Reading side-chain swaps in a minibinder against a PIN domain-containing protein

The starting design is a 76-residue helical minibinder, modelled with its first three helices against a PIN domain-containing protein.

Target: MKLIVNTNILFSFFNERSKARELSLLPDLELHSPAFSIGEIAEHRSEILTRFSLSDAQFLLIERLLKVVVKFIKEEEYCEYLSEARKVSPDPNDSDFFALALKFDCPLWSEDKRLKKQSRVKVLSTKELMELQFL

Starting binder: MSASRRRRLWDSLSDKRKLELFRVAYEVAREELRREGDDGGDVDIEDVYEQAGAWFWDIFGVPEESLSDLLEAVEQ

Backbone model:
Amino acid sequence: MKLIVNTNILFSFFNERSKARELSLLPDLELHSPAFSIGEIAEHRSEILTRFSLSDAQFLLIERLLKVVVKFIKEEEYCEYLSEARKVSPDPNDSDFFALALKFDCPLWSEDKRLKKQSRVKVLSTKELMELQFL
Amino acid sequence: MSASRRRRLWDSLSDKRKLELFRVAYEVAREELRREGDDGGDVDIEDVYEQAGAWFWDIFGVPEESLSDLLEAVEQ
Repeated sequence: MKLIVNTNILFSFFNERSKARELSLLPDLELHSPAFSIGEIAEHRSEILTRFSLSDAQFLLIERLLKVVVKFIKEEEYCEYLSEARKVSPDPNDSDFFALALKFDCPLWSEDKRLKKQSRVKVLSTKELMELQFL
Repeated sequence: MSASRRRRLWDSLSDKRKLELFRVAYEVAREELRREGDDGGDVDIEDVYEQAGAWFWDIFGVPEESLSDLLEAVEQ
């Protein structure tokens, strides 16, 4: 099952108690995200370290594990979908995630309920994803 | 989330995937131990394995002894 993951799901990967980390290892899940989201992780490093009580080594480990688990897609690969995605996305800041979801014809994994206010892309919460995979 | 559920998830992964994940942990552990070392980065492979195994226990609930075959594959 292909899924697009948003930046907040990626941040939760650094939380040792998060179900997102466990779900990301499921062999049936093929996770993708826009490559700019790598930069968001690096930009928020200090916040992530403090919030989840991580050492520098733990951050490096989890960041590198994330790059194994998630395929990060460069804008050049989805830029032709951005015009349509801007029409679909409830928030302009989420257009890249919607562009990938349209390109791959797959759901978007996000906790943001506002993204459900459209009908072109199925948006799954972590709870909804668990119900599909673990029931 | 129970440790037994995490262990079943680990057991569902291919050997290639397990090695891929463990190699990342092994390399980070080696880099960190070199940085902390007093003798300029001469690192005992058993110390690297112990640190990587501890992180794998924390993340996946996998006992250190279950990682021995992966350690041999990483050393190739």

The binder's first helix lies by target Glu22, Leu25 and Leu26. Its second runs along the target helix carrying Ala57, Leu60, Leu61, Arg64, Leu65 and Val68, and its third reaches target Leu25, Ala57 and Leu61. All structures and outcomes here come from computation, with nothing measured in the lab. Every swap is in the binder, and each variant is built on and compared with the reference, meaning the best design up to that point.

Swap in Phe56Met and the binder ends up a much stronger predicted binder. Neither side chain at this third-helix position keeps hold of the target, so contacts don't explain the gain. Flexible methionine may let the binder's own helices settle better. This becomes the reference.

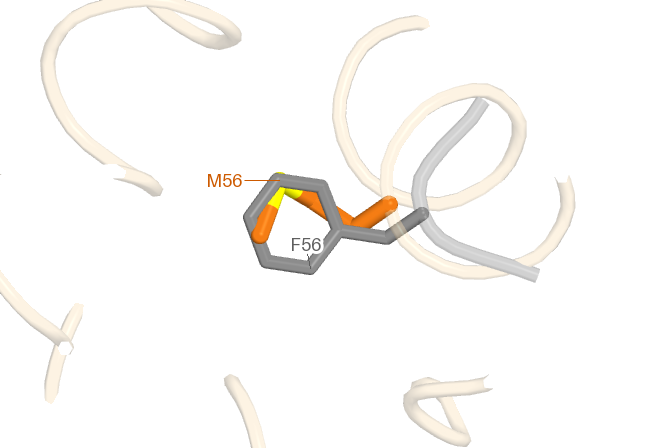
Phe56Met, with no target residue near enough to draw; close-ups show old side chains in gray, new ones in orange and target residues in blue. Dashes in these pictures mark polar contacts in a single prediction; the description keeps to bonds found in a majority of the models.

The binder with Met1Val + Arg5Asp is a weaker predicted hit than the reference. Position 1 only grazes target Glu22 either way. Binder Arg5 forms a salt bridge with that glutamate, despite sitting near target Lys19, whereas Asp5 merely brushes it. Putting acid beside acid is a plausible cost, though the swaps aren't separated.

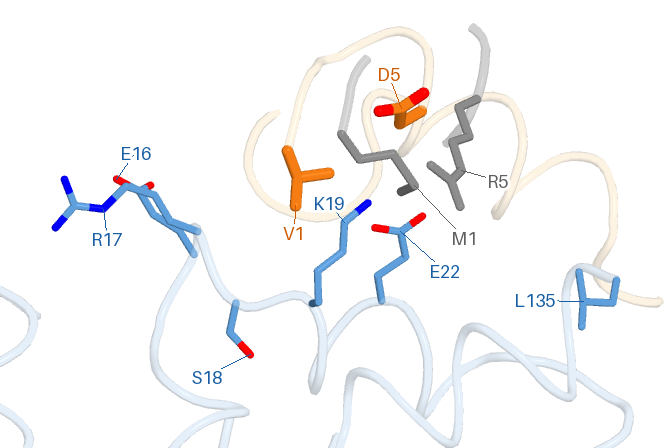
Met1Val + Arg5Asp near target Lys19 and Glu22.

Let's talk about Glu32Asp. It hurts predicted binding. Both acids touch target Ala57 from the second helix, but binder Val28 loses its contact with target Arg64. The charge is unchanged, so shortening the side chain by one carbon may disturb how this helix sits.

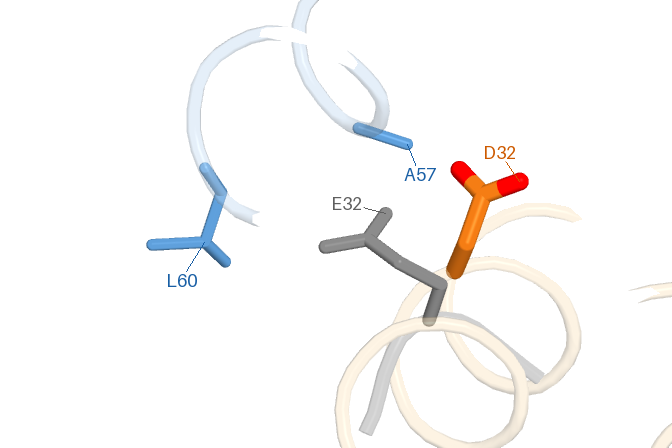
Glu32Asp beside target Ala57 and Leu60.

The Leu13Tyr + Ile59Leu variant, set against the reference, is a stronger binder in the model. In the loop after the first helix, Leu13 hardly reaches target Leu25, while Tyr13 hydrogen-bonds to its backbone and rests on target Pro27. Position 59, in the third helix, trades target Arg21 and Leu61 for Leu65, which binder Leu21 lets go. Tyrosine's mix of ring and hydroxyl looks useful, but either swap could be responsible. Both carry forward.

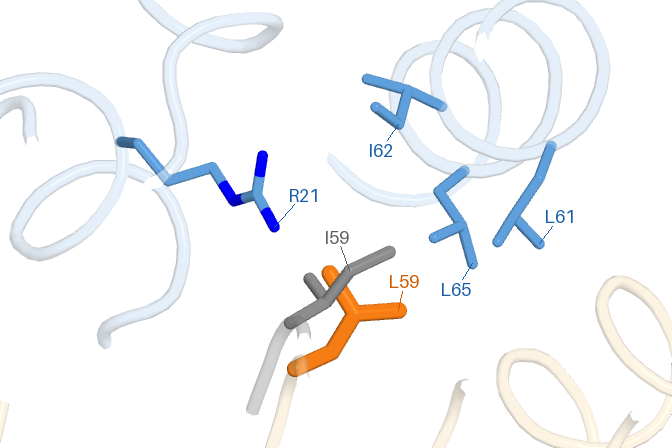
Ile59Leu among target Arg21, Leu61, Ile62 and Leu65.

With Leu21Asp + Glu32Leu included, the binder is expected to underperform the reference badly. It also docks differently. Binder Leu21 had covered target Val68, but Asp21 hydrogen-bonds to target Ser55 and Gln58, and position 32 moves from target Ala57 to Val68. A charge on this greasy face probably makes the original arrangement unfavorable.

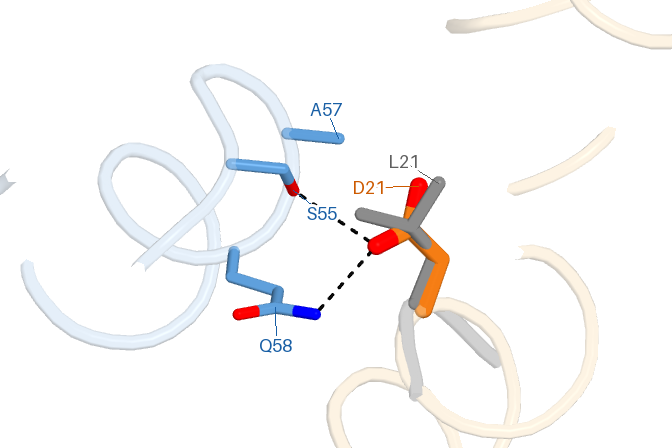
Leu21Asp near target Ser55, Ala57 and Gln58, with the old binder overlaid on the new pose.

Introduce Leu9Val + Trp10Phe + Glu32Asp and what you get is a decline in predicted binding. Binder Leu9 spans target Leu25 and Leu26, while shorter Val9 reaches only Leu26. Position 10 stays off the target, and Asp32 still meets target Ala57. Target Glu22 loses its salt bridge to binder Arg5 and gains a hydrogen bond from the Met1 backbone. Asp32 already lost on its own, so valine can't take all the blame.

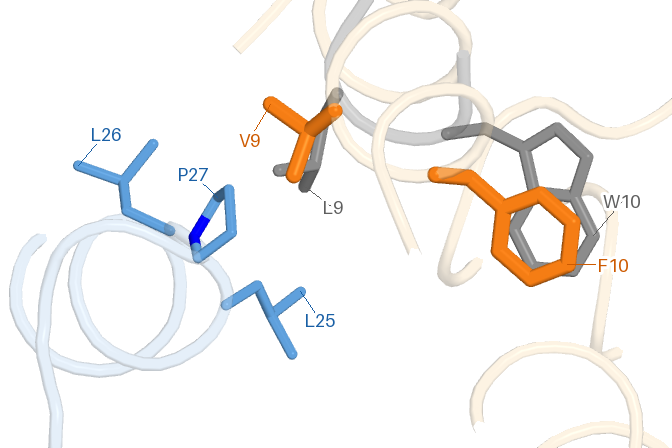
Leu9Val + Trp10Phe by target Leu25, Leu26 and Pro27.

Swap in Met1Tyr + Leu59Val and the modelled binder ends up far weaker. Position 1 still leans on target Glu22, Val59 keeps target Leu65 and adds Arg21, and binder Arg5 picks up target Phe134. Those contacts don't explain the drop. Valine is smaller and less suited to helices than leucine, which may matter.

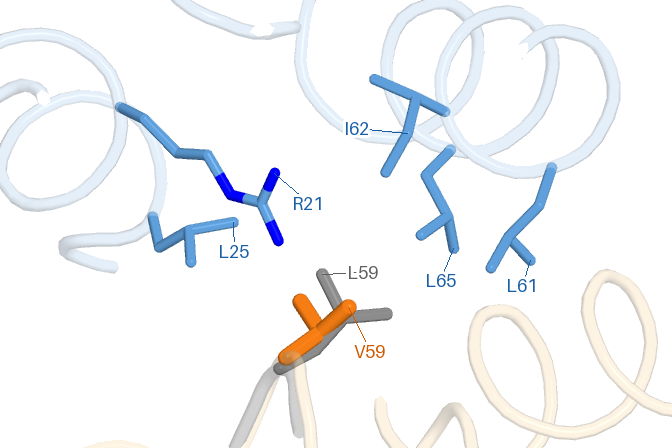
Leu59Val facing target Arg21, Leu61 and Leu65.

The binder with Val24Ile + Leu59Glu is a much weaker predicted hit. Both positions lose target Leu65, with Ile24 in the second helix keeping only target Arg64. Glu59 forms a salt bridge with target Arg21 but also approaches the negatively charged target Glu16. The ion pair seems a poor trade for hydrophobic cover.

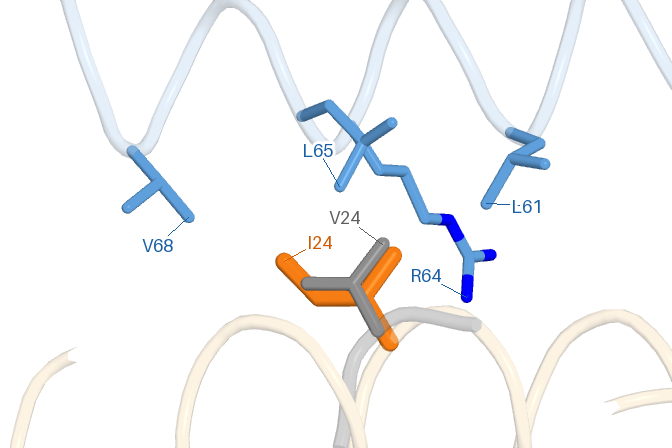
Val24Ile beside target Leu61, Arg64, Leu65 and Val68.

Next, take Met1Arg + Leu59Glu. It sharply hurts predicted binding. Arg1 gives up methionine's contact with target Glu22 despite the opposite charges, and Glu59 again leaves target Leu65 to sit by Arg21 and Glu16. Two large losses with different partners make Glu59 the likely culprit.

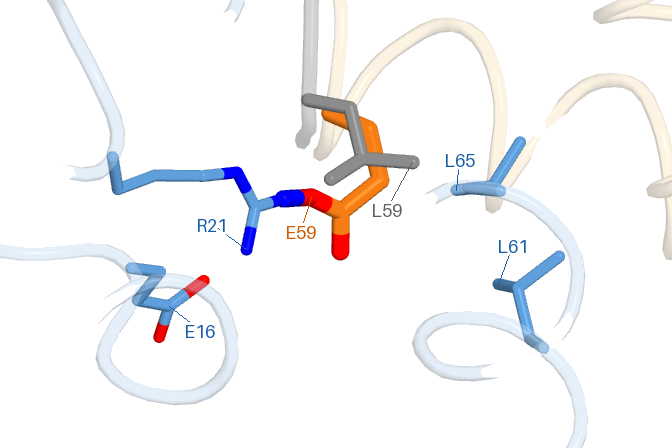
Leu59Glu near target Glu16, Arg21 and Leu65.

The Arg5Tyr + Ser12Asp variant, set against the reference, is a far weaker binder by prediction. Tyr5 abandons the salt bridge to target Glu22 and only skims target Leu26. Position 12 stays at the fringe of target Pro27, while binder Leu9 slips off target Leu25. The first helix appears less well seated.

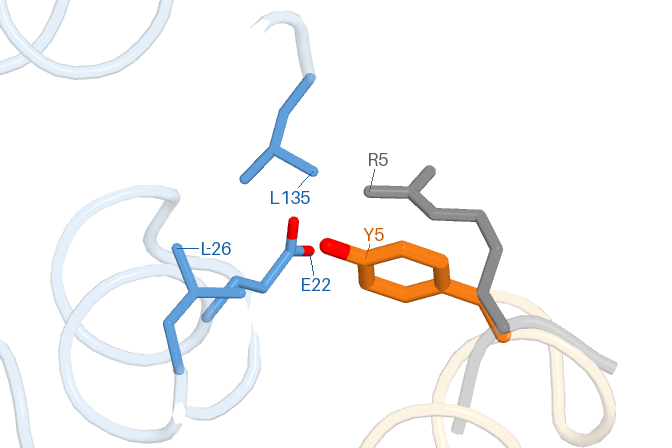
Arg5Tyr near target Glu22, Leu26 and Leu135.

With Leu9Ala + Glu32Leu included, the binder is predicted to fall well short of the reference. Alanine's methyl group scarcely reaches target Leu25 and Leu26, which leucine covered. Leu32 keeps target Ala57, but binder Trp55 loses it. At target Glu22, a Met1 backbone hydrogen bond again replaces the Arg5 salt bridge. Thinner packing at both ends of the interface could explain the result.

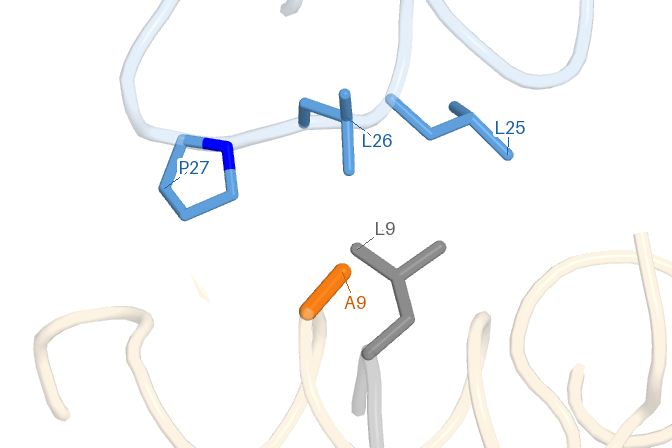
Leu9Ala opposite target Leu25, Leu26 and Pro27.

Introduce Arg6Lys + Asp44Pro and you get an improvement in computed binding. Neither position holds a lasting contact with the target, before or after, so contacts offer no explanation. Proline might stiffen the binder loop at 44. Both swaps join the reference.

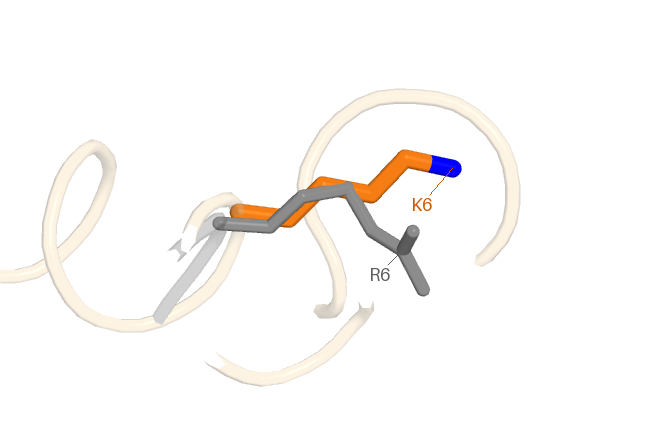
Arg6Lys, with no target residue close enough to show.

Swap in Ser12Gln + Phe60Tyr + Ser66Asp and the binder ends up stronger in the prediction. Longer Gln12 settles against target Pro27, which serine only grazed. Tyr60 keeps an aromatic ring on target Leu25, and position 66 stays clear of the target. The Met1 backbone takes over from Arg5 at target Glu22, so that salt bridge looks dispensable. All three swaps carry forward, with credit undivided.

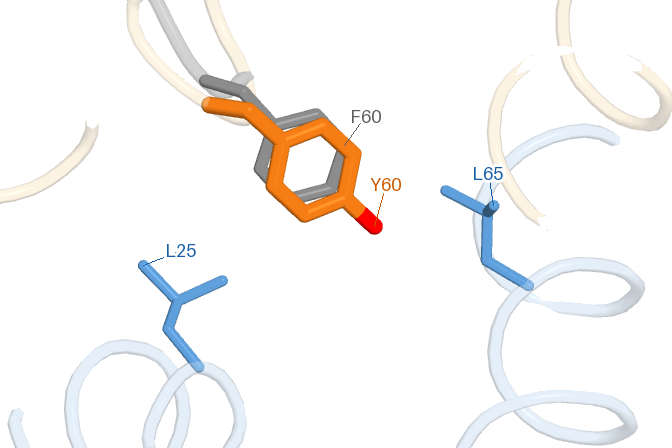
Phe60Tyr beside target Leu25 and Leu65.

The binder with Leu59Phe + Glu72Arg + Glu75Leu is a comparable predicted hit to the reference. Leu59 now touches target Leu61 and Leu65, and phenylalanine adds Arg21 and Ile62. The two fourth-helix positions remain off the target. A larger hydrophobe seems tolerated at 59, but the extra contact brings no net gain, and the reference stays.

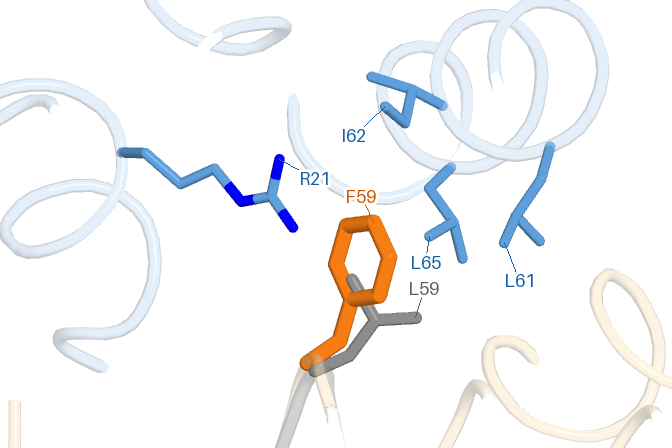
Leu59Phe among target Arg21, Leu61, Ile62 and Leu65.

Let's talk about Arg17Gln + Glu32Arg + Tyr60Phe. It hurts predicted binding considerably. Binder Arg17 lies against target Val68, whereas Gln17 only brushes target Pro27. Positions 32 and 60 keep target Ala57 and Leu25, but binder Leu59 loses target Leu65, and Arg5 replaces Met1 in bonding to target Glu22. Uncovering hydrophobic surface may be the cost, as may the charge reversal at 32.

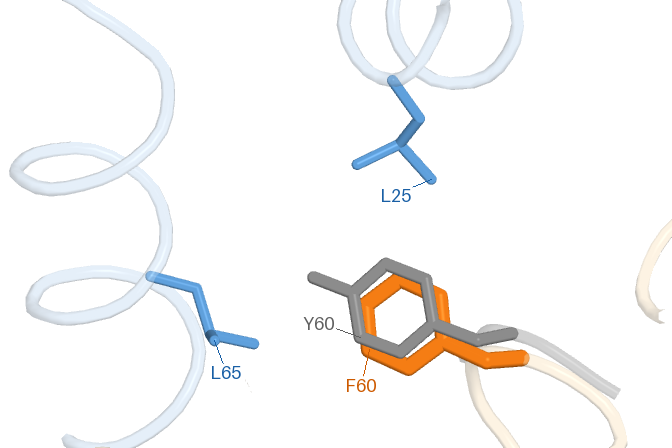
Tyr60Phe next to target Leu25 and Leu65.

The Val28Trp + Glu32Tyr variant, set against the reference, is a much weaker modelled binder. Trp28 keeps valine's partners, target Leu60, Leu61 and Arg64, and adds Ala57, including a hydrogen bond to its backbone. Tyr32 also touches Ala57. However, binder Glu31 loses its salt bridge to target Arg64, Leu59 loses target Leu65, and Arg5 again replaces Met1 at target Glu22. Two bulky rings may wedge the helices apart.

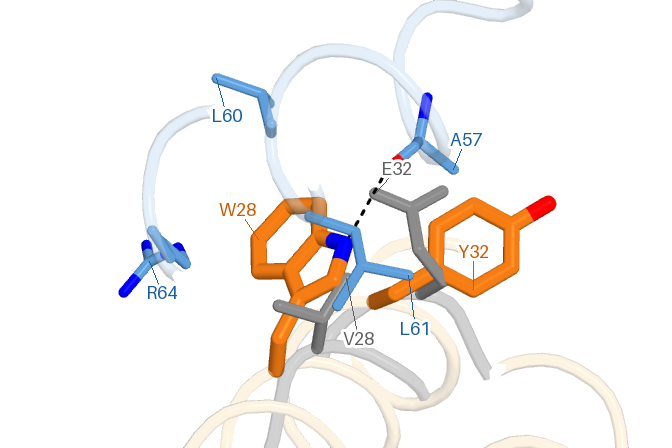
Val28Trp + Glu32Tyr against target Ala57, Leu60, Leu61 and Arg64.

As long as Met1Tyr + Glu31Tyr is included, the binder is expected to trail the reference by a wide margin. Tyr1 loses methionine's hold on target Glu22, and Tyr31 exchanges the salt bridge with target Arg64 for contact with Leu60. Binder Tyr13 gains packing against target Leu25 while Leu59 loses target Leu65. The added ring contacts apparently don't repay these losses.

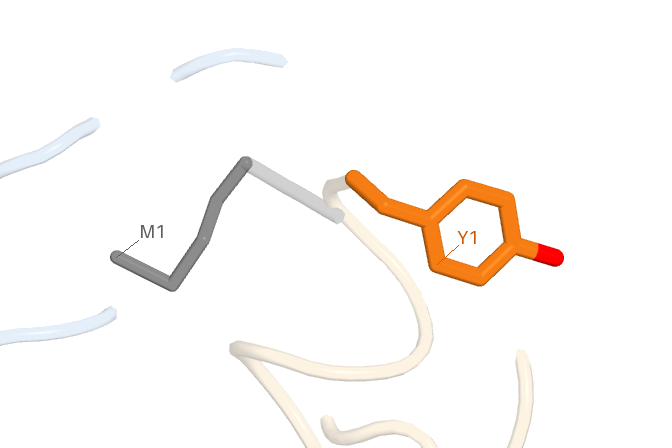
Met1Tyr, with the old binder overlaid on the new pose and no target residue near enough to draw.

Introduce Leu9Phe + Tyr13Lys + Leu59Val and the result is a steep decline in predicted binding. Phe9 keeps target Leu25 and Leu26 and adds Glu22. Lys13 hydrogen-bonds to the backbone of target Ser24 and Leu25 but leaves Pro27, and Val59 makes only glancing contact with target Leu61 and Leu65. Elsewhere, binder Glu20 loses target Val68, Leu21 regains target Leu65, and Arg5 takes over from Met1 at target Glu22. Val59 is a suspect, having now featured in two large losses.

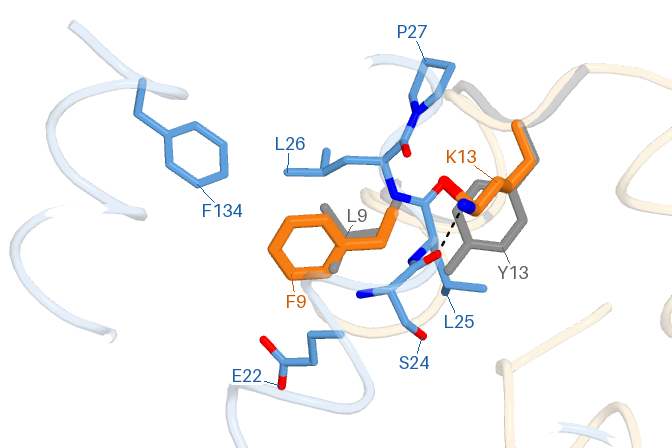
Leu9Phe + Tyr13Lys near target Glu22, Ser24, Leu25 and Pro27, with the old binder overlaid on the new pose.

The best design overall carries Arg6Lys + Ser12Gln + Leu13Tyr + Asp44Pro + Phe56Met + Ile59Leu + Phe60Tyr + Ser66Asp. It is predicted to bind far better than the start, with a confidently modelled interface.

Final binder: MSASRKRRLWDQYSDKRKLELFRVAYEVAREELRREGDDGGDVPIEDVYEQAGAWMWDLYGVPEEDLSDLLEAVEQ

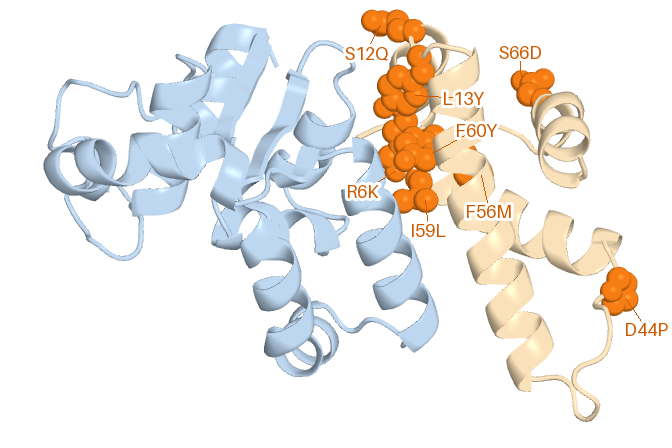
The final complex, with the target pale blue, the binder pale orange and the side chains changed from the start as orange spheres.

The predictions favor a binder that covers two largely hydrophobic patches. At target Leu25, Leu26 and Pro27, they favor leucine at binder position 9, glutamine's reach at 12, an aromatic ring at 60, and a tyrosine at 13 that also bonds to the target backbone. Along the target helix from Ala57 to Val68, they favor Leu21, compact valines at 24 and 28, Trp55, and leucine at 59, where phenylalanine seems tolerated. Around the edges, they favor keeping binder Met1 by target Glu22, Arg17 by Val68, Glu31 paired with Arg64, and Glu32 by Ala57. Away from the interface, binder Met56 is worth keeping too.

They disfavor acids at 21 or 59, smaller side chains at 9 or 59, paired bulky rings at 28 and 32, and every replacement tried for Glu32. Most of this evidence comes from combined swaps, so the single-position preferences are inferences. Across the variants, a new hydrogen bond or salt bridge does not rescue predicted binding when hydrophobic cover is lost with it.